# Fitting a nanobody to an acetyltransferase surface

The surface this nanobody covers combines a short helical stretch, neighbouring loops and a few strand residues, with acidic side chains scattered among hydrophobic ones. It belongs to 2,3,4,5-tetrahydropyridine-2,6-dicarboxylate N-acetyltransferase from Bacteroidota. All structures and binding effects here are computed, and nothing has been measured.

Target sequence: MYLYGASGHGKVVAEVAEESGYNIEAFIDENLMKEKVLNYPVLNEIPPHDIDVVISIGNNKVRKRIVEQGELFNYVTLFHPKAIVSKRVKIGEGTIVMPGATINALVRIGKHCIINTNASIDHDCTLEDFVHISPNAALGGNVYVGEGTHIGIGASVIQGITIGKWCTIGAGAVIISDIPDGCTVVGNPGKIIKSRSLKI

Starting nanobody: QVQLQESGGGLVQAGGSLRLSCAASGSDSRIVRMGWYRQAPGKEREQVAGILEGGLTWYADSVKGRFTISRDNDTVYLQMNSLKPEDTAVYYCAANLVGEKRRRDDYAYWGQGTQVTVSS

Modelled complex:
């Protein structure tokens, strides 16, 4: 398999792939700043045949931009062997589930998400495409997270909350009410400190 | 509708060089992928090279090291060096727009083609 993105996040994803029994052929990066990462070659060319890929880039907008270039790859869903994932979930292609993450029953997770280290996602949550749940974040039951939203390190979301698209939830924030699209939220309780109109 | 216009074809001696260009027009959406294909008489159309909006490229094995694809906005180029008689073909420009769910070998928009002839 190939890792699209040779940054610091790419190193973490490479270890997940290795621990999951994948053979890593190379990193692919648009900018050839390094010849190797973790002793794997870094390519700025795509092989001429179909390849299995995971996007190893932490930025949600960058992952979406790469996917928008077409159905160029067979996208792999990665599960670290130390993640605890219910058998009653649906998880889209290209999503990465990190060590210690816990995903409970009837959860739905979209494509190209990051469920980071020790994140916990309780029953009946829905995460849209390109969502990043940062390390140690916790979602209560029946939480909805819109496309491209980033839930910060150690943030907590109570049950039944709806969080819109392309939001940024600050580290350690405590979310007790619904959050509209395009908002930045910080603090305990969470307060909106920025809003922006999403581009249609 | 996106329209693609190739130019730069012609007759060249073996070992020579040509530079093809293809200008895209009429697009209201981002062109996320462009490529070059060729078709020799009596043969199937084959992919020569492709380039993504972000600058990643791919090449057919038969042209790797001799041909270079590049892109400037909505214009794609193919620099062809060390040309061989077997490179003789009609060369086609191709493009895809953002949001089109097409595989790497499948393009929505095509140019009319430009003839490249490499003589011995």
């Amino acid at each position: 398999m190939y890792l699209y993105g040779a940054s610091g996040h790419g190193k973490v994803v490479a270890e997940v792939a290795e621990e999951s029994g994948y053979n890593i052929e190379a990193f692919i990066d648009e900018n050839l700043m390094k010849e190797k990462v973790l002793n794997y070659p870094v390519l700025n060319e795509i092989p001429p045949h179909d390849i299995d890929v995971v996007i190893s880039i932490g930025n949600n907008k960058v992952r979406k931009r790469i996917v928008e270039q077409g159905e160029l790859f067979n996208y792999v869903t990665l599960f670290h062997p130390k993640a605890i994932v219910s058998k009653r979930v649906k998880i889209g292609e290209g999503t990465i589930v990190m060590p210690g993450a816990t995903i409970n029953a009837l959860v739905r997770i979209g494509k190209h998400c990051i469920i980071n280290t020790n994140a916990s996602i309780d029953h009946d949550c829905t995460l849209e495409d390109f969502v990043h749940i940062s390390p140690n974040a916790a979602l209560g039951g029946n939480v909805y997270v819109g496309e491209g939203t980033h839930i910060g390190i150690g943030a907590s979301v109570i049950q039944g909350i709806t969080i819109g698209k392309w939001c940024t939830i600050g580290a350690g924030a405590v979310i007790i009410s619904d959050i509209p699209d395009g908002c930045t939220v910080v603090g305990n309780p969470g307060k909106i400190i920025k809003s922006r109109s999403l581009k249609i | 509708q996106v329209q693609l216009q190739e130019s730069g074809g012609g007759l060249v001696q073996a070992g020579g060089s040509l530079r093809l260009s293809c200008a895209a027009s009429g697009s209201d959406s981002r062109i996320v992928r462009m490529g070059w294909y060729r078709q020799a008489p009596g043969k199937e159309r084959e992919q020569v090279a492709g380039i993504l909006e972000g600058g990643l490229t791919w090449y057919a094995d038969s042209v790797k090291g001799r041909f270079t694809i590049s892109r400037d906005n909505d214009t794609v180029y193919l620099q062809m060096n060390s040309l061989k008689p077997e490179d003789t073909a009609v060369y086609y420009c191709a493009a895809n727009l953002v949001g089109e769910k097409r595989r790497r070998d499948d393009y929505a928009y095509w140019g009319q083609g430009t003839q490249v002839t490499v003589s011995s």

Numbering is sequential along each chain, with no antibody scheme. Every mutation is made in the working design, the best binder so far.

## Trial 1

Problem: V32 in CDR1 rests against target Q69, and K101 in CDR3 against target E71. What do V32L and K101V do together?

Solution: Predicted affinity falls sharply, and the pair is dropped. The binder can no longer be placed reliably. Leucine may crowd target Q69, but either mutation could be responsible.

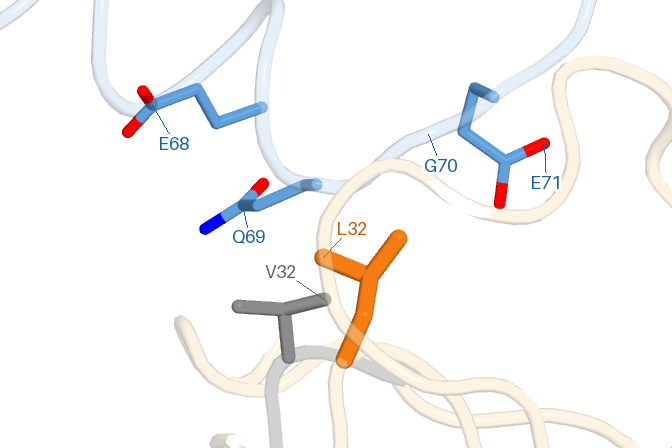
V32L beside target E68, Q69, G70 and E71, with the old side chain gray, the new one orange and target residues blue. These views use one predicted model apiece and draw its polar contacts as dashes; the text counts only contacts that most of the models share.

## Trial 2

Problem: E100 in CDR3 only grazes target G70. Does removing its charge with E100S matter?

Solution: The mutation is predicted to be neutral and is not kept. Serine brushes target G70 and E71, and binder G99 gains a backbone hydrogen bond with target E68. This side chain seems too peripheral to count.

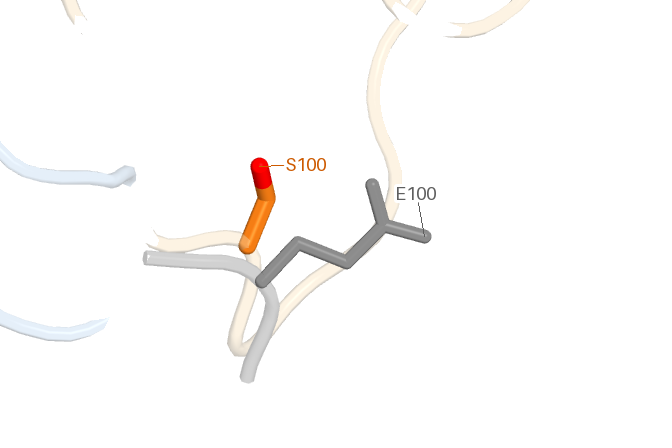
E100S, with no target residue near enough to draw.

## Trial 3

Problem: E53 in CDR2 lightly touches target R65 and Q69, while E100 skims target G70. What follows from E53D with E100Q?

Solution: The modelled interface deteriorates, so both are discarded. Yet D53 forms a salt bridge with target R65 and a hydrogen bond to Q69, while binder Q100 stays marginal. The contacts do not explain the loss.

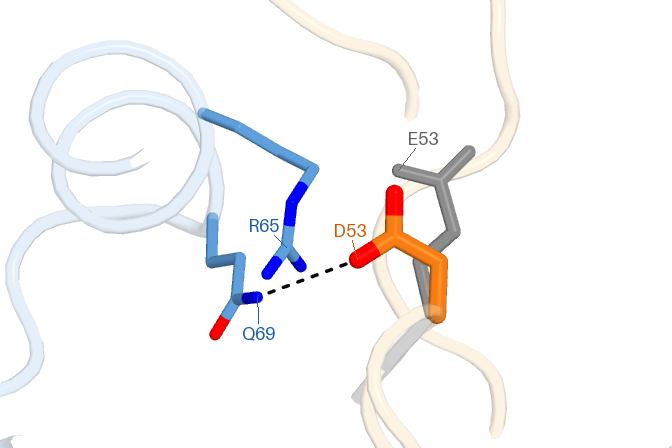
E53D with target R65 and Q69.

## Trial 4

Problem: G54 in CDR2 scarcely reaches target E30, R65 and Q69. What happens when G54L gives it a side chain?

Solution: Predicted affinity rises, and G54L enters the working design. Leucine nestles against target E30, R65, I66 and Q69, and its backbone hydrogen-bonds to Q69. It probably fills a hollow lined by isoleucine and the carbon stems of the polar residues.

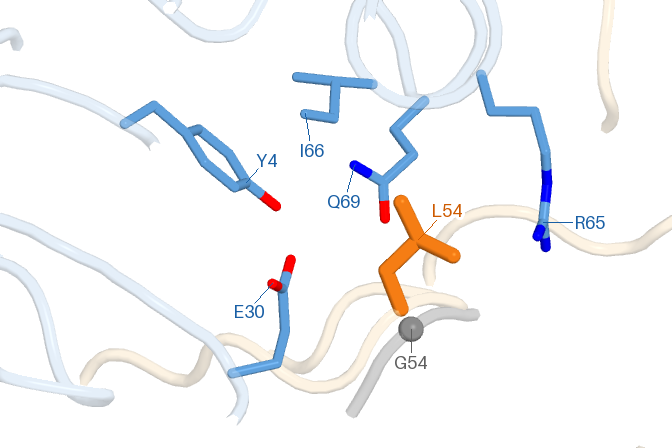
G54L among target Y4, E30, R65, I66 and Q69.

## Trial 5

Problem: L54 now lies against target E30, R65, I66 and Q69, and its neighbour G55 grazes target E30 and N44. How do L54F and G55L fare?

Solution: This variant is expected to be a much weaker binder and is set aside. No dependable binding pose emerges. The ring may be too large, or the loop may need glycine's flexibility at position 55.

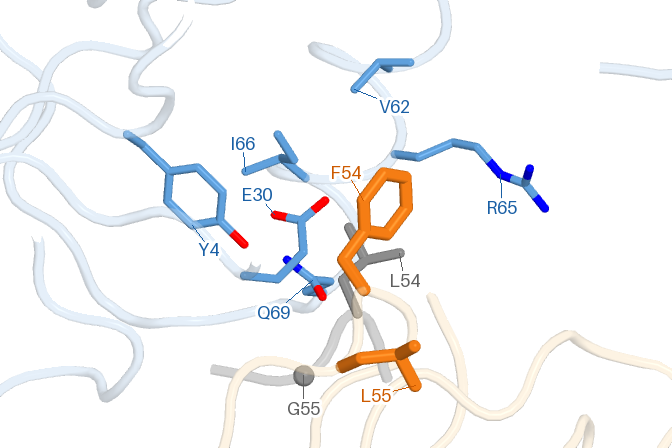
L54F and G55L near target E30, R65, I66 and Q69.

## Trial 6

Problem: In the working design, E53 makes a salt bridge with target R65 and a backbone hydrogen bond to Q69. What does E53V do?

Solution: It is predicted to be strongly deleterious, so glutamate stays. The binder's placement becomes uncertain. A branched, nonpolar residue may suit neither the loop nor its polar surroundings; the aspartate variant hints that length could matter as well as charge.

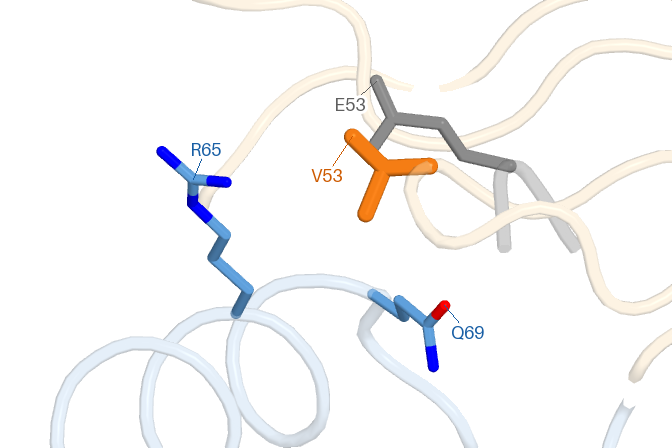
E53V facing target R65 and Q69.

## Trial 7

Problem: W58 in CDR2 lies on target I46 and P48. R104 in CDR3 contacts target P48 and L72 and hydrogen-bonds to the backbone of P47 and H49. What of W58Y with R104Y?

Solution: The modelled interface improves, and both carry forward. Y104 sits on target P48, Y58 has no stable contact, and binder L52 reaches target I46. Aromatic rings pair well with proline, a plausible reason, though this trial cannot divide the credit.

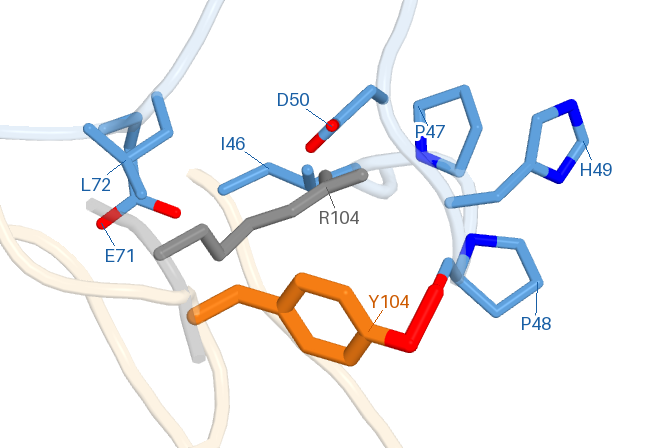
R104Y beside target P47, P48, H49 and L72.

## Trial 8

Problem: T57 in CDR2 shares a backbone hydrogen bond with target I46. K101 now touches target G70 and L72 and forms a salt bridge with E93. How do T57K and K101Y compare?

Solution: Predicted affinity holds about level, and neither is adopted. K57 keeps the backbone bond, Y101 trades the lysine's contacts for target V67, and binder Y58 meets target P48. Gains and losses may cancel.

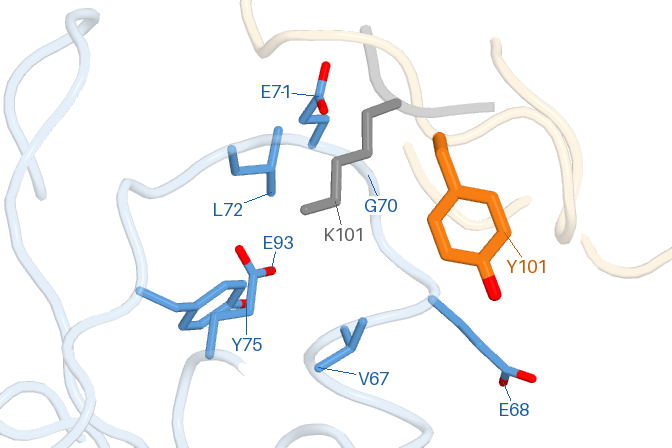
K101Y near target V67, G70, L72 and E93.

## Trial 9

Problem: V32 still rests on target Q69, and K101 on target G70, L72 and E93. What if K101Y comes with V32T?

Solution: The variant is expected to be a stronger binder and becomes the working design. T32 stays against target Q69 and hydrogen-bonds to its backbone, while Y101 covers target V67, G70 and L72. Threonine adds a hydroxyl at valine's size and tyrosine offers a broad face, so both may contribute.

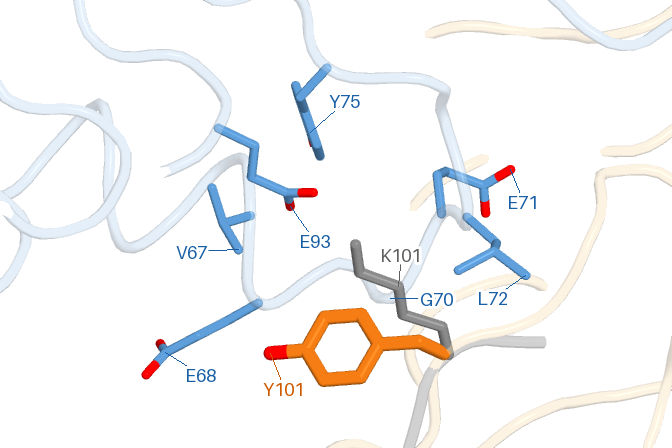
K101Y with target V67, G70, E71 and L72.

## Trial 10

Problem: V98 in CDR3 hardly meets target E68. Y104 lies against target P48 and H49, hydrogen-bonding to the P48 backbone. What comes of V98A with Y104R?

Solution: Predicted affinity falls steeply, and the working design stands. A98 remains marginal. R104 touches target P48 and bonds to the backbone of I46 and P47, but binder Y58 loses its contacts with those two residues. Arginine may be displacing it.

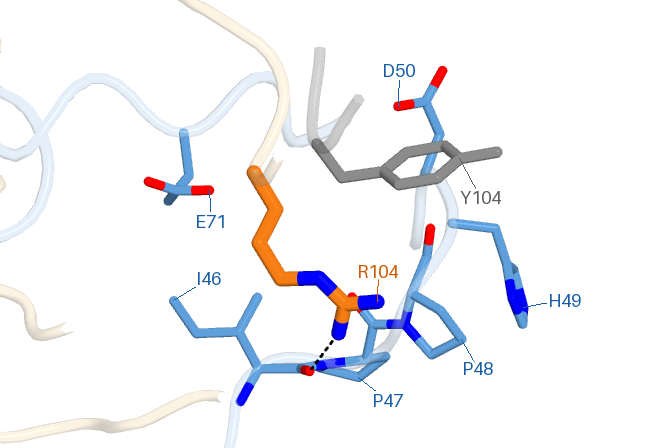
Y104R beside target I46, P47, P48 and H49.

## Trial 11

Problem: With Y104 still on target P48 and H49, what does Y104R do alone?

Solution: The modelled interface deteriorates greatly, so tyrosine stays. R104 keeps target P48, bonds to the P47 backbone and forms a salt bridge with E71, but leaves H49. Binder T32 also loses its hydrogen bond. This isolates position 104, where the ring's fit apparently outweighs an added charge pair.

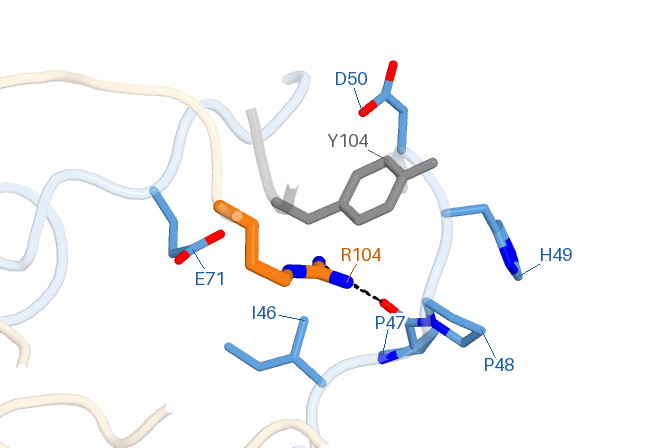
Y104R with target P47, P48, H49 and E71.

## Trial 12

Problem: L52 in CDR2 contacts target Q69 and E71, and Y104 contacts target P48 and H49. What happens when L52F and Y104W enlarge both?

Solution: The pair is predicted to be highly deleterious and is rejected. F52 adds target I46. W104 keeps target P48 and makes a backbone bond to E71, but loses H49 and the hydrogen bond to P48. Extra bulk may shift the binder, since its T32, R33 and L56 also lose contacts.

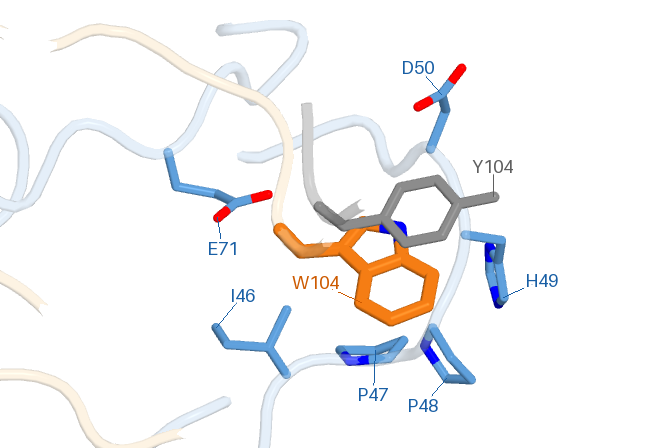
Y104W near target P48, H49 and E71.

## Trial 13

Problem: T57 pairs its backbone with target N44 and I46, and its hydroxyl bonds to the N44 backbone. Binder D105 in CDR3 has no lasting target contact. What do T57K and D105G bring?

Solution: Predicted affinity falls, and neither is kept. K57 retains the backbone pairing without the hydroxyl bond, and G105 stays clear of the target. The lost bond or a looser CDR3 could be the cause.

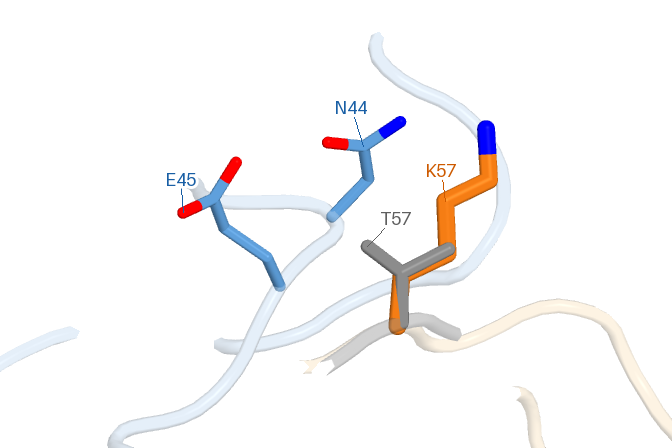
T57K beside target N44 and E45.

## Trial 14

Problem: E100 skims target G70, while Y101 spans target V67, G70 and L72. How does E100L with Y101K turn out?

Solution: A far weaker binder is expected, so the working design is unchanged. L100 stays peripheral, and K101 keeps target G70 and L72 but loses V67. Given the neutral E100S, the missing ring is the likelier cause, though it is not isolated.

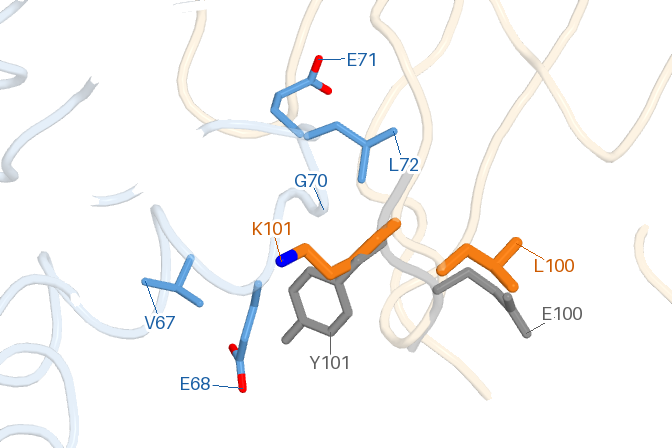
Y101K and E100L near target V67, G70 and L72.

## Trial 15

Problem: L54 sits among target E30, R65, I66 and Q69, with E100 at the edge of target G70. What results from L54G and E100K?

Solution: The modelled interface deteriorates severely, and both are dropped. G54 retains only its backbone bond to target Q69, while K100 remains marginal. Emptying the hollow probably explains much of this, mirroring trial 4.

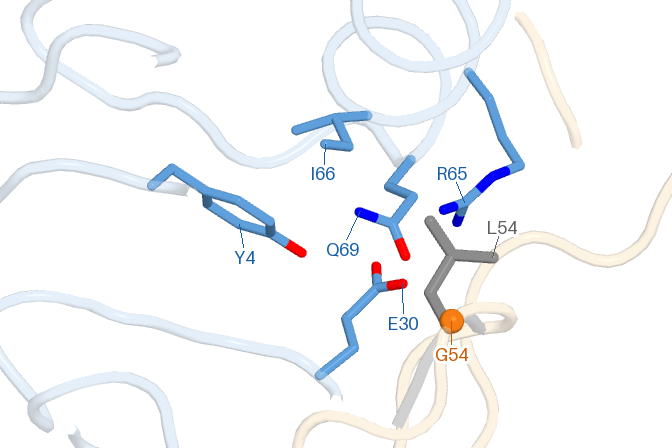
L54G among target Y4, E30, R65, I66 and Q69.

## Trial 16

Problem: Y58 now lies against target I46, P47 and E71, hydrogen-bonding to E71. Y104 covers target P48 and H49. What do the smaller amides of Y58Q and Y104N do?

Solution: Predicted affinity falls a long way, and both tyrosines stay. Q58 touches only target I46, and N104 makes just a backbone bond to target H49. The amides probably lack the surface to cover this proline-containing loop.

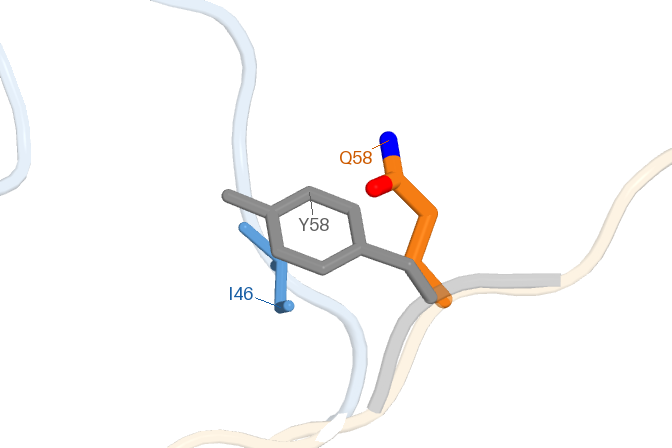
Y58Q beside target I46, with the old binder laid onto the new pose.

## What this target wants

The best design carries V32T, G54L, W58Y, K101Y and R104Y. It is expected to be a much stronger binder than the starting nanobody, and its interface is modelled with confidence.

Final nanobody: QVQLQESGGGLVQAGGSLRLSCAASGSDSRITRMGWYRQAPGKEREQVAGILELGLTYYADSVKGRFTISRDNDTVYLQMNSLKPEDTAVYYCAANLVGEYRRYDDYAYWGQGTQVTVSS

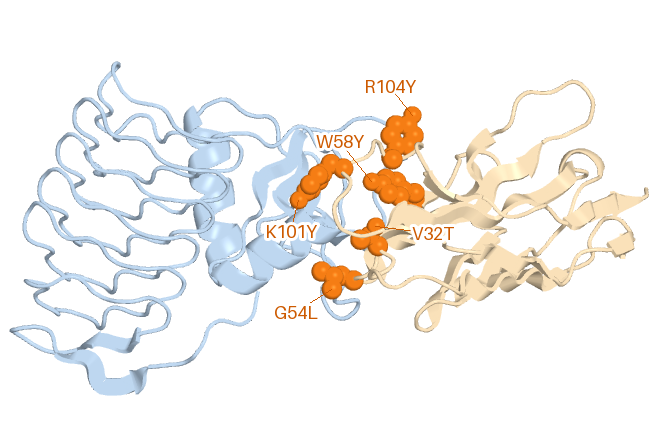
The final complex, with the target pale blue, the binder pale orange and side chains that differ from the start as orange spheres.

The predictions most clearly favor leucine at binder position 54, against the target helix, glutamate beside it at 53, and tyrosine at 104, on target P48 and H49. Single mutations support each. Paired mutations also point to threonine at 32, bonding to target Q69, tyrosine at 58 over target I46, P47 and E71, and tyrosine at 101 over target V67, G70 and L72.

Around these, binder L56 fills a patch including target Y4, I28 and I46, while binder T57 and R102 pair with the target's backbone. Binder R30, K64 and R103 form salt bridges with target E68, E45 and D50, respectively.

The predictions disfavor valine at 53 and arginine at 104 and, less certainly, extra bulk at 32, 52, 54 and 55 or loss of the tyrosine rings. Acidic as this surface is, an added salt bridge is no guarantee of predicted gain. The models favor closely fitting side chains, with hydroxyls placed to reach the target's backbone.